Researcher: The target is Antirepressor protein C-terminal domain-containing protein, from Moraxellaceae: MIQQNLPFVPVKSAGTTPSYCLSTVAKMLQLSPRKFIQWLATNHYIFKRQSQSAWEAYQSHVNSNLLTHHMIRIEHRSGEVSFEMQVRVTDKGINHFTQVLA

The starting antibody Fv, numbered sequentially along each chain, is: VH: QVQLQESGPGLVAPSQSLSITCTVSGFSHDDYEDNWVRQPPGKGLEWLGMILSDGSTYYNSALKSRLSISKDNSKSQVFLKMNSLHTDDTARYYCARAYEFDRSYWGQGTTLTVSS VL: DIVLTQSPASLSASVGETVTITCRASGNIDDDLAWYQQKQGKSPQLLVYYADDLGDGVPSRFSGSGSGTQYSLKINSLQPEDFGSYYCQHLDFDPETFGGGTKLEIK

Predicted complex (target, then binder):
């Protein structure tokens, strides 16, 4: 049985395409972070697979390069380590949301 | 382990300028917010300002004319500068790095005393 | 600018008691509110974000609530390690402001 590799992006390089987490983008757009995230969910940009899981981007918005995913390593206060997918917004995504939310 | 360490001059005369450096190590993320917060002896927390990963800065409106926040990503350093110091600026100065709202990392702080 | 007013400024309680600390905003902040704990001589630590979401590793005896302009932090069954100062913070863009703090002391 071949174990599936965990997806992650090396952090040492931000890559060639800048991207920002949802709370940062909300601040860049001068929006309430909680309202921005709720708007993204309502308008089918992001979703959760289960109520307790992390946000994920719909594939159509990943394919159009509005949103992307970044694997992050989380060290909990207990000392346990987990890996989560984090939704990021590209520069193209920021321009898109600036226009749509104007 | 993520660690933040503030270093500054300790004692400065009134009317002079403050420069404090926050050095960050062990951080594996490339998108974050760096905040400066101060606490006068025996008093509460006062937010000074922030710098986002894209370099955008925001400042406490009451202090804005005296503050400057910058960073050097190649050295993993964030800088706080404050001009025209008063004795009321005596406080412990913290840097804090946030990743989303549910994770934040704080330095231990460095004390600034403004005294003639 | 949003001003956060915490009450009470100080409070004494015994281990095992339940306490509530309040934070009133001068205008609607849309649940963009955090609570921090600061033990004497230590840096602040996040307890609650988005008004009612617990931070990583925070015990369930802590809970946040509220909406609009009125927010509360409740600590059930106080433990010895819960004594210290508590601050609310508005998490929006400029300014991100703190409340004046609440000092929780052992009775």

Modeller: Every structure and binding effect discussed here is a computed prediction, not a measurement.

Researcher: The first candidate is H:S53P, where H: and L: mark the antibody's heavy and light chains and target residues have no prefix. This CDR-H2 serine only grazes Y20 and T24. Should the replacement go into affinity maturation?

Modeller: Yes; it is predicted to boost binding, and the candidate becomes the incumbent, the design to beat. Proline rests against Y20, T24 and M28, although H:D54 loses Y20. Its compact ring probably suits this largely nonpolar patch better than a hydroxyl does.

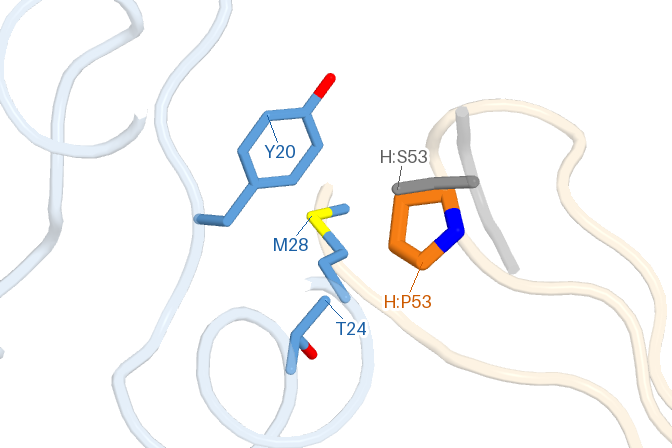
H:S53P beside Y20, T24 and M28, with the old side chain gray, the new one orange and target residues blue. Dashes in these pictures mark polar contacts in a single prediction; the discussion ignores those that don't recur across predictions.

Researcher: H:P53L/L:D56E replaces that proline and a CDR-L2 aspartate that hydrogen-bonds to H76 and R77. True or false: predicted binding changes very little.

Modeller: False; it deteriorates in the model. Leucine keeps only Y20, and glutamate makes no lasting contact. Both sites appear to fit less well, so either could be responsible.

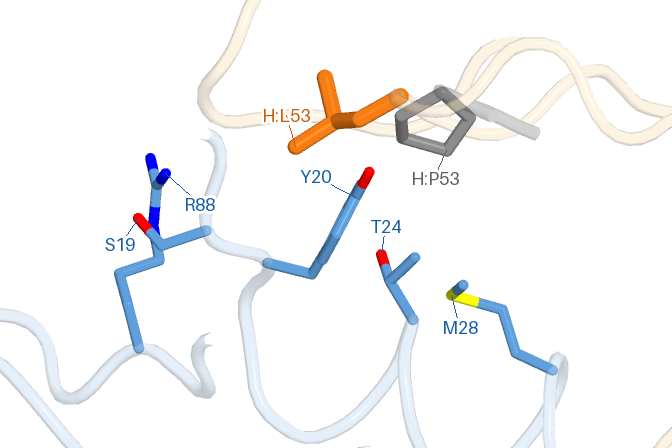
H:P53L beside target Y20, T24 and M28.

Researcher: H:D30 in CDR-H1 forms a salt bridge with R88, while H:E100 in CDR-H3 touches C21 and hydrogen-bonds to S23 and Q86. What would you expect H:D30E/H:E100H to do to binding?

Modeller: Probably weaken it, so the incumbent stays. The longer acid loses R88, and histidine keeps C21 and Q86 but drops the S23 bond. These polar losses may contribute, though their effects cannot be separated.

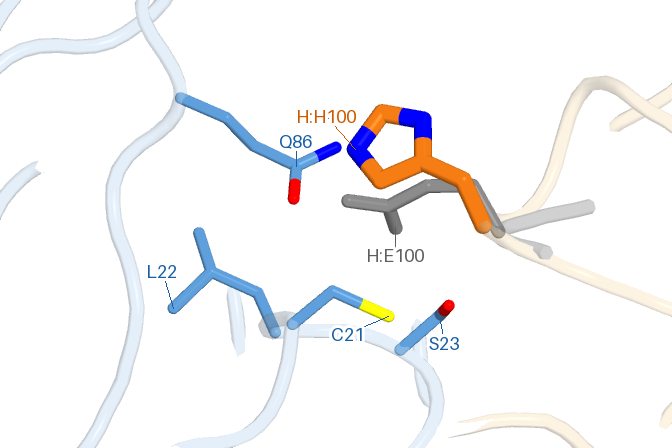
H:E100H with target C21, S23 and Q86.

Researcher: H:F101 in CDR-H3 lies against S23, K27 and P33. L:Y50 in CDR-L2 covers P33, R34 and I37, and its backbone bonds to R34. Which way does predicted binding move with H:F101M/L:Y50K?

Modeller: Sharply downward, and the antibody cannot be placed reliably, so its new contacts are unknown. Removing two rings around P33 while putting a positive charge near R34 is a plausible cause.

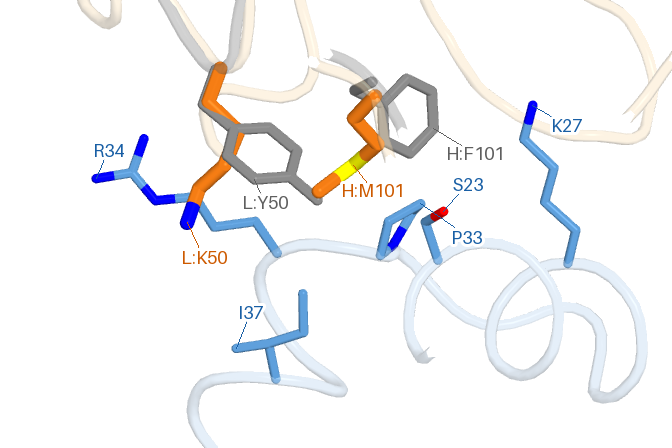
H:F101M/L:Y50K laid onto the incumbent's pose, with target S23, K27, P33, R34 and I37.

Researcher: H:E100Q/H:Y105F neutralizes the glutamate bonded to S23 and Q86, and takes the hydroxyl from a CDR-H3 tyrosine bonded to the E75 backbone. Should the pair go forward?

Modeller: No; it is predicted to undermine binding. Glutamine retains Q86 and reaches I72, but leaves C21 and S23. Phenylalanine has no stable partner, and H:Y99 loses Q86. The cost may be spread across the loop.

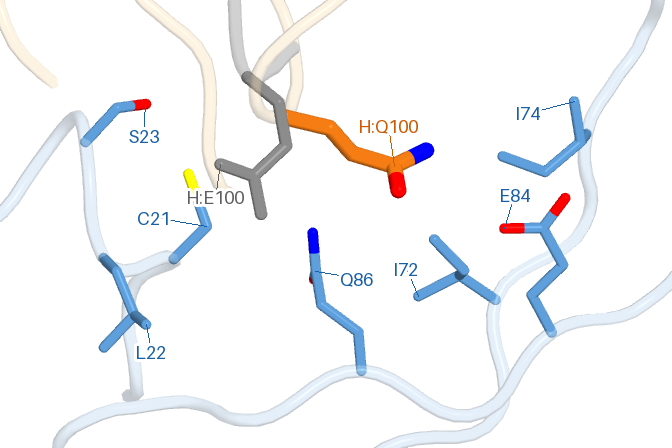
H:E100Q with target C21, S23, I72 and Q86.

Researcher: L:D30 in CDR-L1 forms a salt bridge with K35, and L:D56 holds H76 and R77. True or false: L:D30W/L:D56Y makes little difference to predicted binding.

Modeller: False; modelled binding deteriorates greatly, and no trustworthy arrangement of the complex emerges. Bulky aromatics probably substitute poorly for small acids facing basic residues, though neither replacement can be singled out.

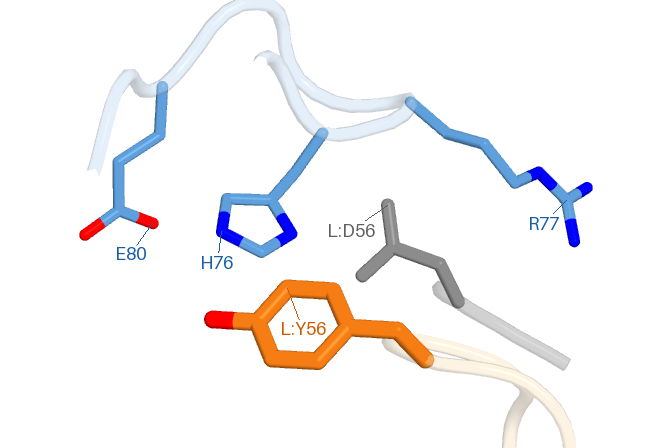
L:D56Y with target H76, R77 and E80.

Researcher: H:E100P/L:D94E changes the glutamate beside C21, S23 and Q86, plus a CDR-L3 aspartate with no consistent contact. What effect on binding would you expect, if any?

Modeller: Probably none, and the incumbent is retained. Proline just brushes Q86, L:E94 stays unengaged, and the H:D30 bridge to R88 disappears. New contacts from H:V2 to E75, H:E33 to T24 and H:Y99 to C21 may compensate. Evidently the glutamate's bonds can be spared, so losing them does not fully explain the earlier setbacks.

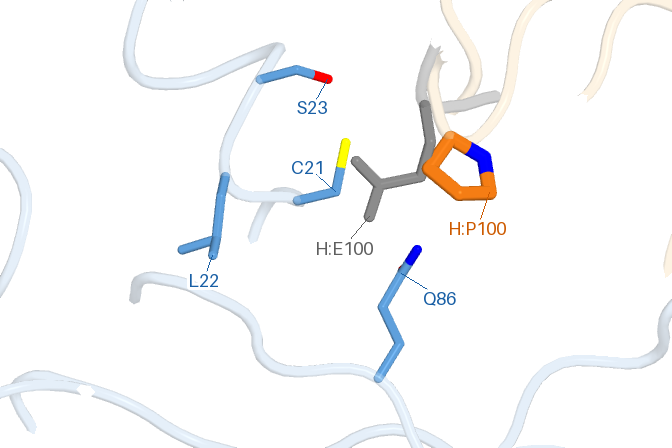
H:E100P with target C21, L22, S23 and Q86.

Researcher: In CDR-H2, H:L52 sits against K27 and M28, while H:Y58 skims K27 and Q30. For H:L52R/H:Y58N, what is the direction of any change?

Modeller: Downward: predicted binding weakens. Arginine brings its positive charge close to K27, asparagine finds no steady partner, and H:P53 loses Y20 and T24. Repulsion from the lysine may unsettle the loop.

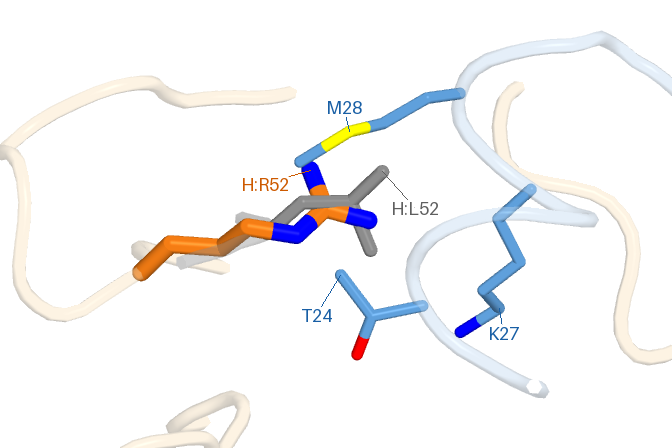
H:L52R beside target T24, K27 and M28.

Researcher: L:D30S/L:D32N removes two CDR-L1 charges. The first pairs with K35, and the second hydrogen-bonds to S32 and the R34 backbone. Does this belong in affinity maturation?

Modeller: No; computed binding is far weaker, with the pose too uncertain to read contacts from. Serine and asparagine can still form hydrogen bonds, which suggests that negative charge itself matters near R34 and K35.

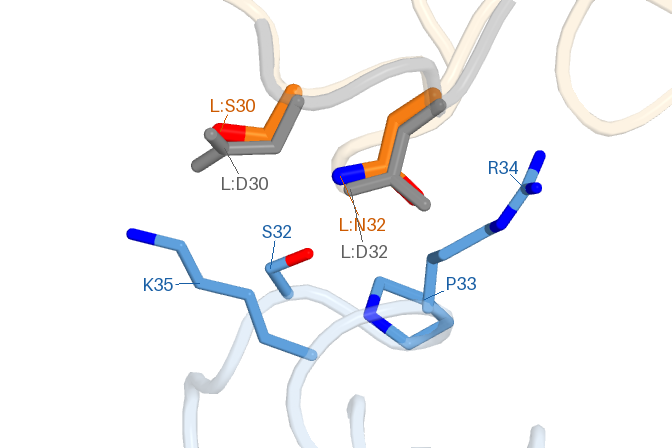
L:D30S/L:D32N laid onto the incumbent's pose, with target S32, P33, R34 and K35.

Researcher: L:D56E alone lengthens the acid that bonds to H76 and R77. True or false: predicted binding stays much as in the incumbent.

Modeller: False; the model has it deteriorating. Glutamate keeps H76 but loses the hydrogen bonding with R77, and H:H29 leaves I72. Since the charge is unchanged, aspartate's shorter reach probably provides the better geometry.

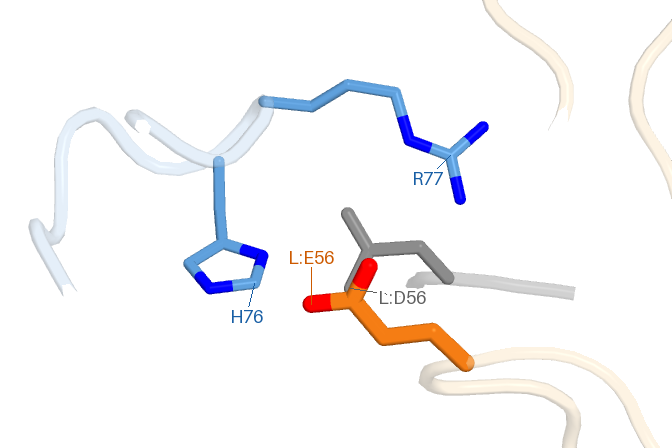
L:D56E beside target H76 and R77.

Researcher: H:F101 contacts S23, K27 and P33, and L:F93 in CDR-L3 contacts K27, Q30 and L31. How would you expect H:F101I/L:F93Y to affect binding?

Modeller: It is expected to strengthen it, and both replacements join the incumbent. Isoleucine touches only S23, but adds a hydrogen bond to it through its own backbone. Tyrosine retains K27 and Q30, while H:Y58 gains a bond to Q30. Better polar pairing may outweigh the lost packing; the credit belongs to the pair.

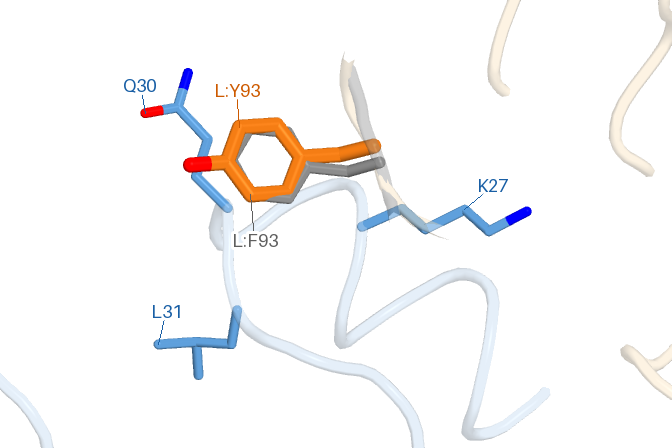
L:F93Y with target K27, Q30 and L31.

Researcher: In this incumbent, H:P53 rests on Y20 and T24, and L:Y50 on P33 and R34. Which direction does H:P53I/L:Y50L take?

Modeller: Steeply downward for predicted binding. Isoleucine keeps only Y20, as leucine does at that position. L:L50 holds R34 but loses P33, as does L:D32. Both replacements are hydrophobic, so the shapes of the proline and tyrosine rings may matter more than greasiness alone.

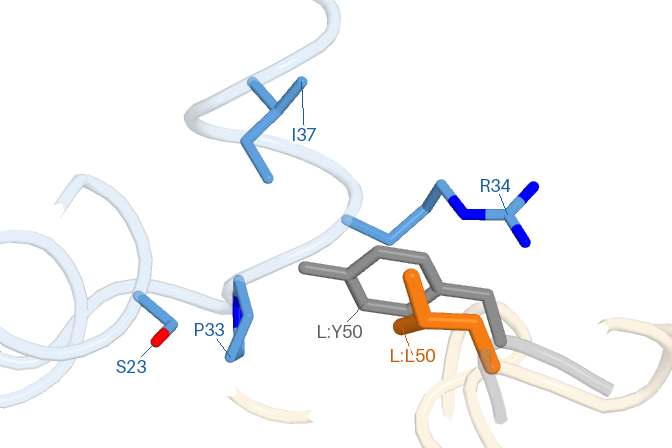
L:Y50L with target P33, R34 and I37.

Researcher: H:Y105 now makes only glancing contact with E75. Should H:Y105K go into the maturation round?

Modeller: It is optional; predicted binding seems unaffected, and the incumbent keeps tyrosine. Despite the opposite charges, lysine forms no lasting pair with E75. CDR-H1 picks up G15, T16 and S19 while H:Y99 loses I72. This position probably contributes little.

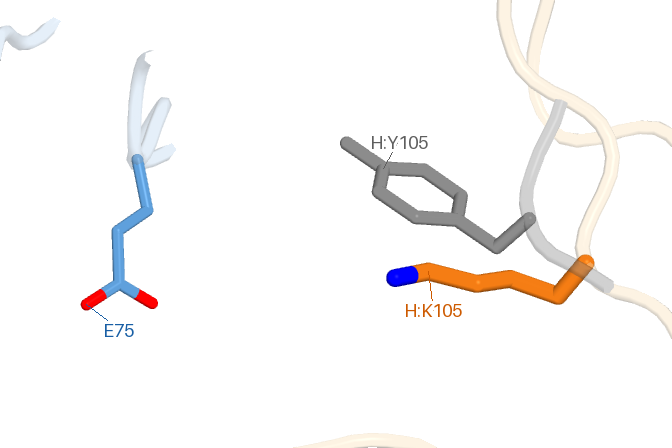
H:Y105K beside target E75.

Researcher: L:D32 bonds to S32 and the R34 backbone and leans on P33. True or false: L:D32E hardly alters predicted binding.

Modeller: False; modelled binding weakens. Glutamate keeps S32 and touches R34, but gives up the backbone bond and P33. H:I101 also loses its bond to S23. An extra methylene seems to spoil a close fit against the target's main chain.

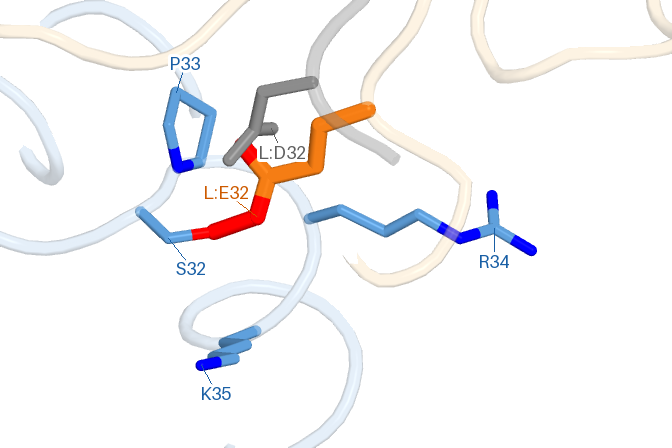
L:D32E with target S32, P33 and R34.

Researcher: H:D54 in CDR-H2 touches M28. H:R103 in CDR-H3 lies on I74 and forms a salt bridge with E84. What would you expect H:D54N/H:R103Y to do to binding?

Modeller: Probably strengthen it, making this candidate the incumbent. Asparagine reaches Y20 as well as M28, and tyrosine keeps I74 while hydrogen-bonding to E84. Elsewhere, H:V2 meets E75 and H:S28 meets R73. A neutral amide may suit the nonpolar patch, and tyrosine offers both a ring for I74 and a donor for E84, but their shares are unresolved.

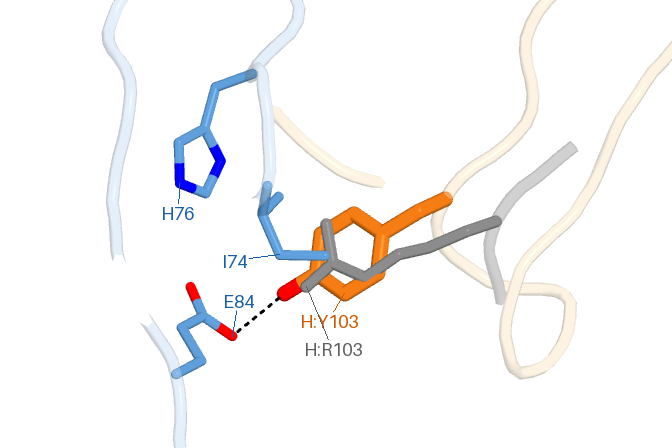
H:R103Y with target I74, H76 and E84.

Researcher: L:E96 in CDR-L3 forms a salt bridge with K27. Indicate the direction of any predicted change with L:E96R.

Modeller: Downward: computed binding deteriorates severely. Arginine puts a positive charge beside K27, and both H:E33's packing against that lysine and H:Y58's bond to its backbone disappear. Turning attraction into repulsion probably disrupts a site shared by both chains.

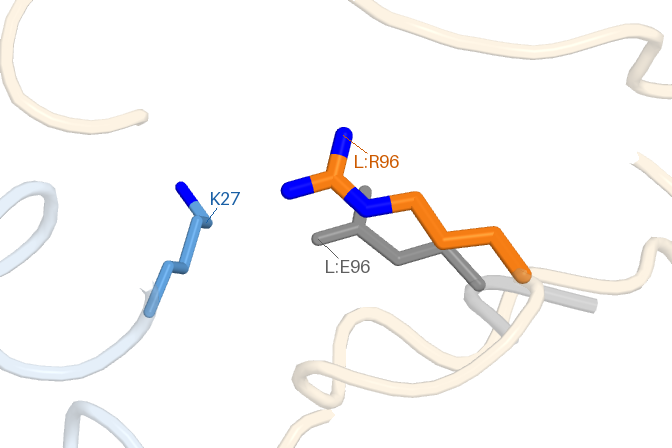
L:E96R beside target K27.

Researcher: H:E33D/L:E96R combines that reversal with shortening a CDR-H1 glutamate, which bonds to T24 and both touches and forms a salt bridge with K27. Should this combination advance?

Modeller: No; it is predicted to undermine binding badly. Aspartate preserves its bridge but loses T24 and the packing, while arginine has no settled contact. The shorter acid apparently cannot make up for losing L:E96; its effect alone is unknown.

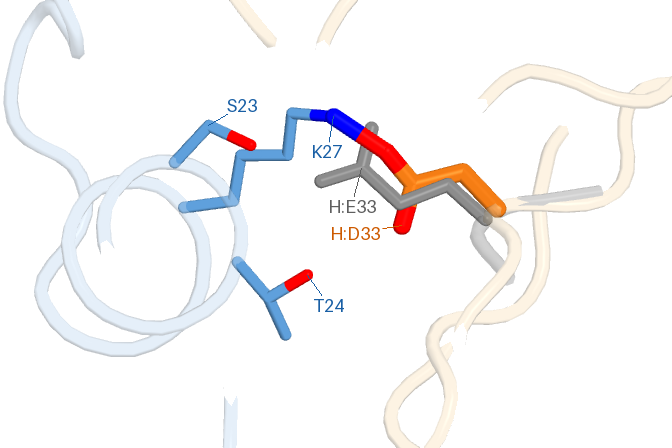
H:E33D with target S23, T24 and K27.

Researcher: H:Y58 bonds to the K27 backbone. H:Y99 in CDR-H3 nestles among C21, I72 and Q86 and bonds to R88. True or false: H:Y58L/H:Y99F changes predicted binding very little.

Modeller: False; it falls a long way in the model. Leucine disengages, and phenylalanine keeps I72 and Q86 but loses C21 and R88. The H:Y103 bond to E84 also goes. One or both tyrosine hydroxyls may anchor the loops, although H:Y58L removes a ring too.

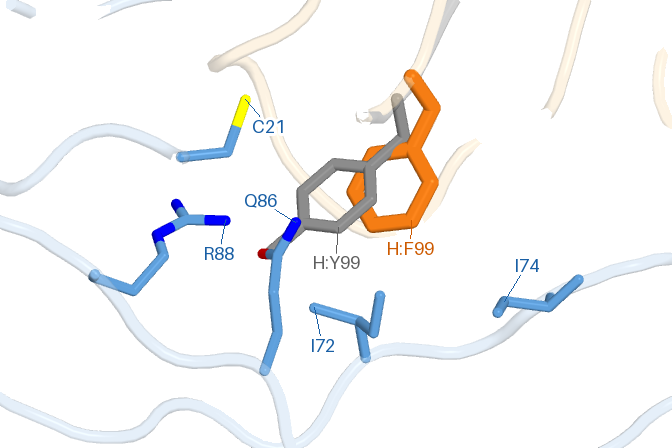
H:Y99F with target C21, I72, Q86 and R88.

Researcher: Which design comes out best overall?

Modeller: The one carrying H:S53P/H:D54N/H:F101I/H:R103Y/L:F93Y. It is predicted to bind far better than the starting antibody, and its interface is modelled with confidence. Its sequence is: VH: QVQLQESGPGLVAPSQSLSITCTVSGFSHDDYEDNWVRQPPGKGLEWLGMILPNGSTYYNSALKSRLSISKDNSKSQVFLKMNSLHTDDTARYYCARAYEIDYSYWGQGTTLTVSS VL: DIVLTQSPASLSASVGETVTITCRASGNIDDDLAWYQQKQGKSPQLLVYYADDLGDGVPSRFSGSGSGTQYSLKINSLQPEDFGSYYCQHLDYDPETFGGGTKLEIK

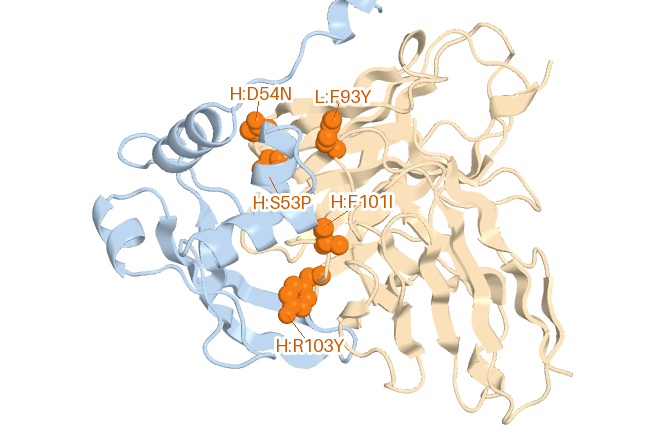
The whole final complex, with the target pale blue, the antibody pale orange and side chains that differ from the start as orange spheres.

Researcher: What does this target want from a binder?

Modeller: The predictions favor acids facing its basic residues. L:E96 and H:E33 share K27, with the clearest evidence for L:E96, while CDR-L1 aspartates line R34 and K35. Length matters as well: at L:D32 and L:D56, which bond to the target's backbone, aspartate is preferred to glutamate.

They also favor proline at H:53 against Y20 and T24, and keeping tyrosines at L:50, H:58 and H:99 for packing and hydrogen bonding, though the tyrosine evidence comes from paired replacements. Likewise supported only as pairs are H:I101 with L:Y93, near S23 and Q30, and H:N54 with H:Y103, against M28 and I74. H:105 tolerates lysine, while the results at H:100 are mixed.

They argue against positive charge near K27 and probably R34, stripping acids from CDR-L1, lengthening the closely fitted aspartates, and exchanging the anchoring proline or tyrosines for other hydrophobic side chains.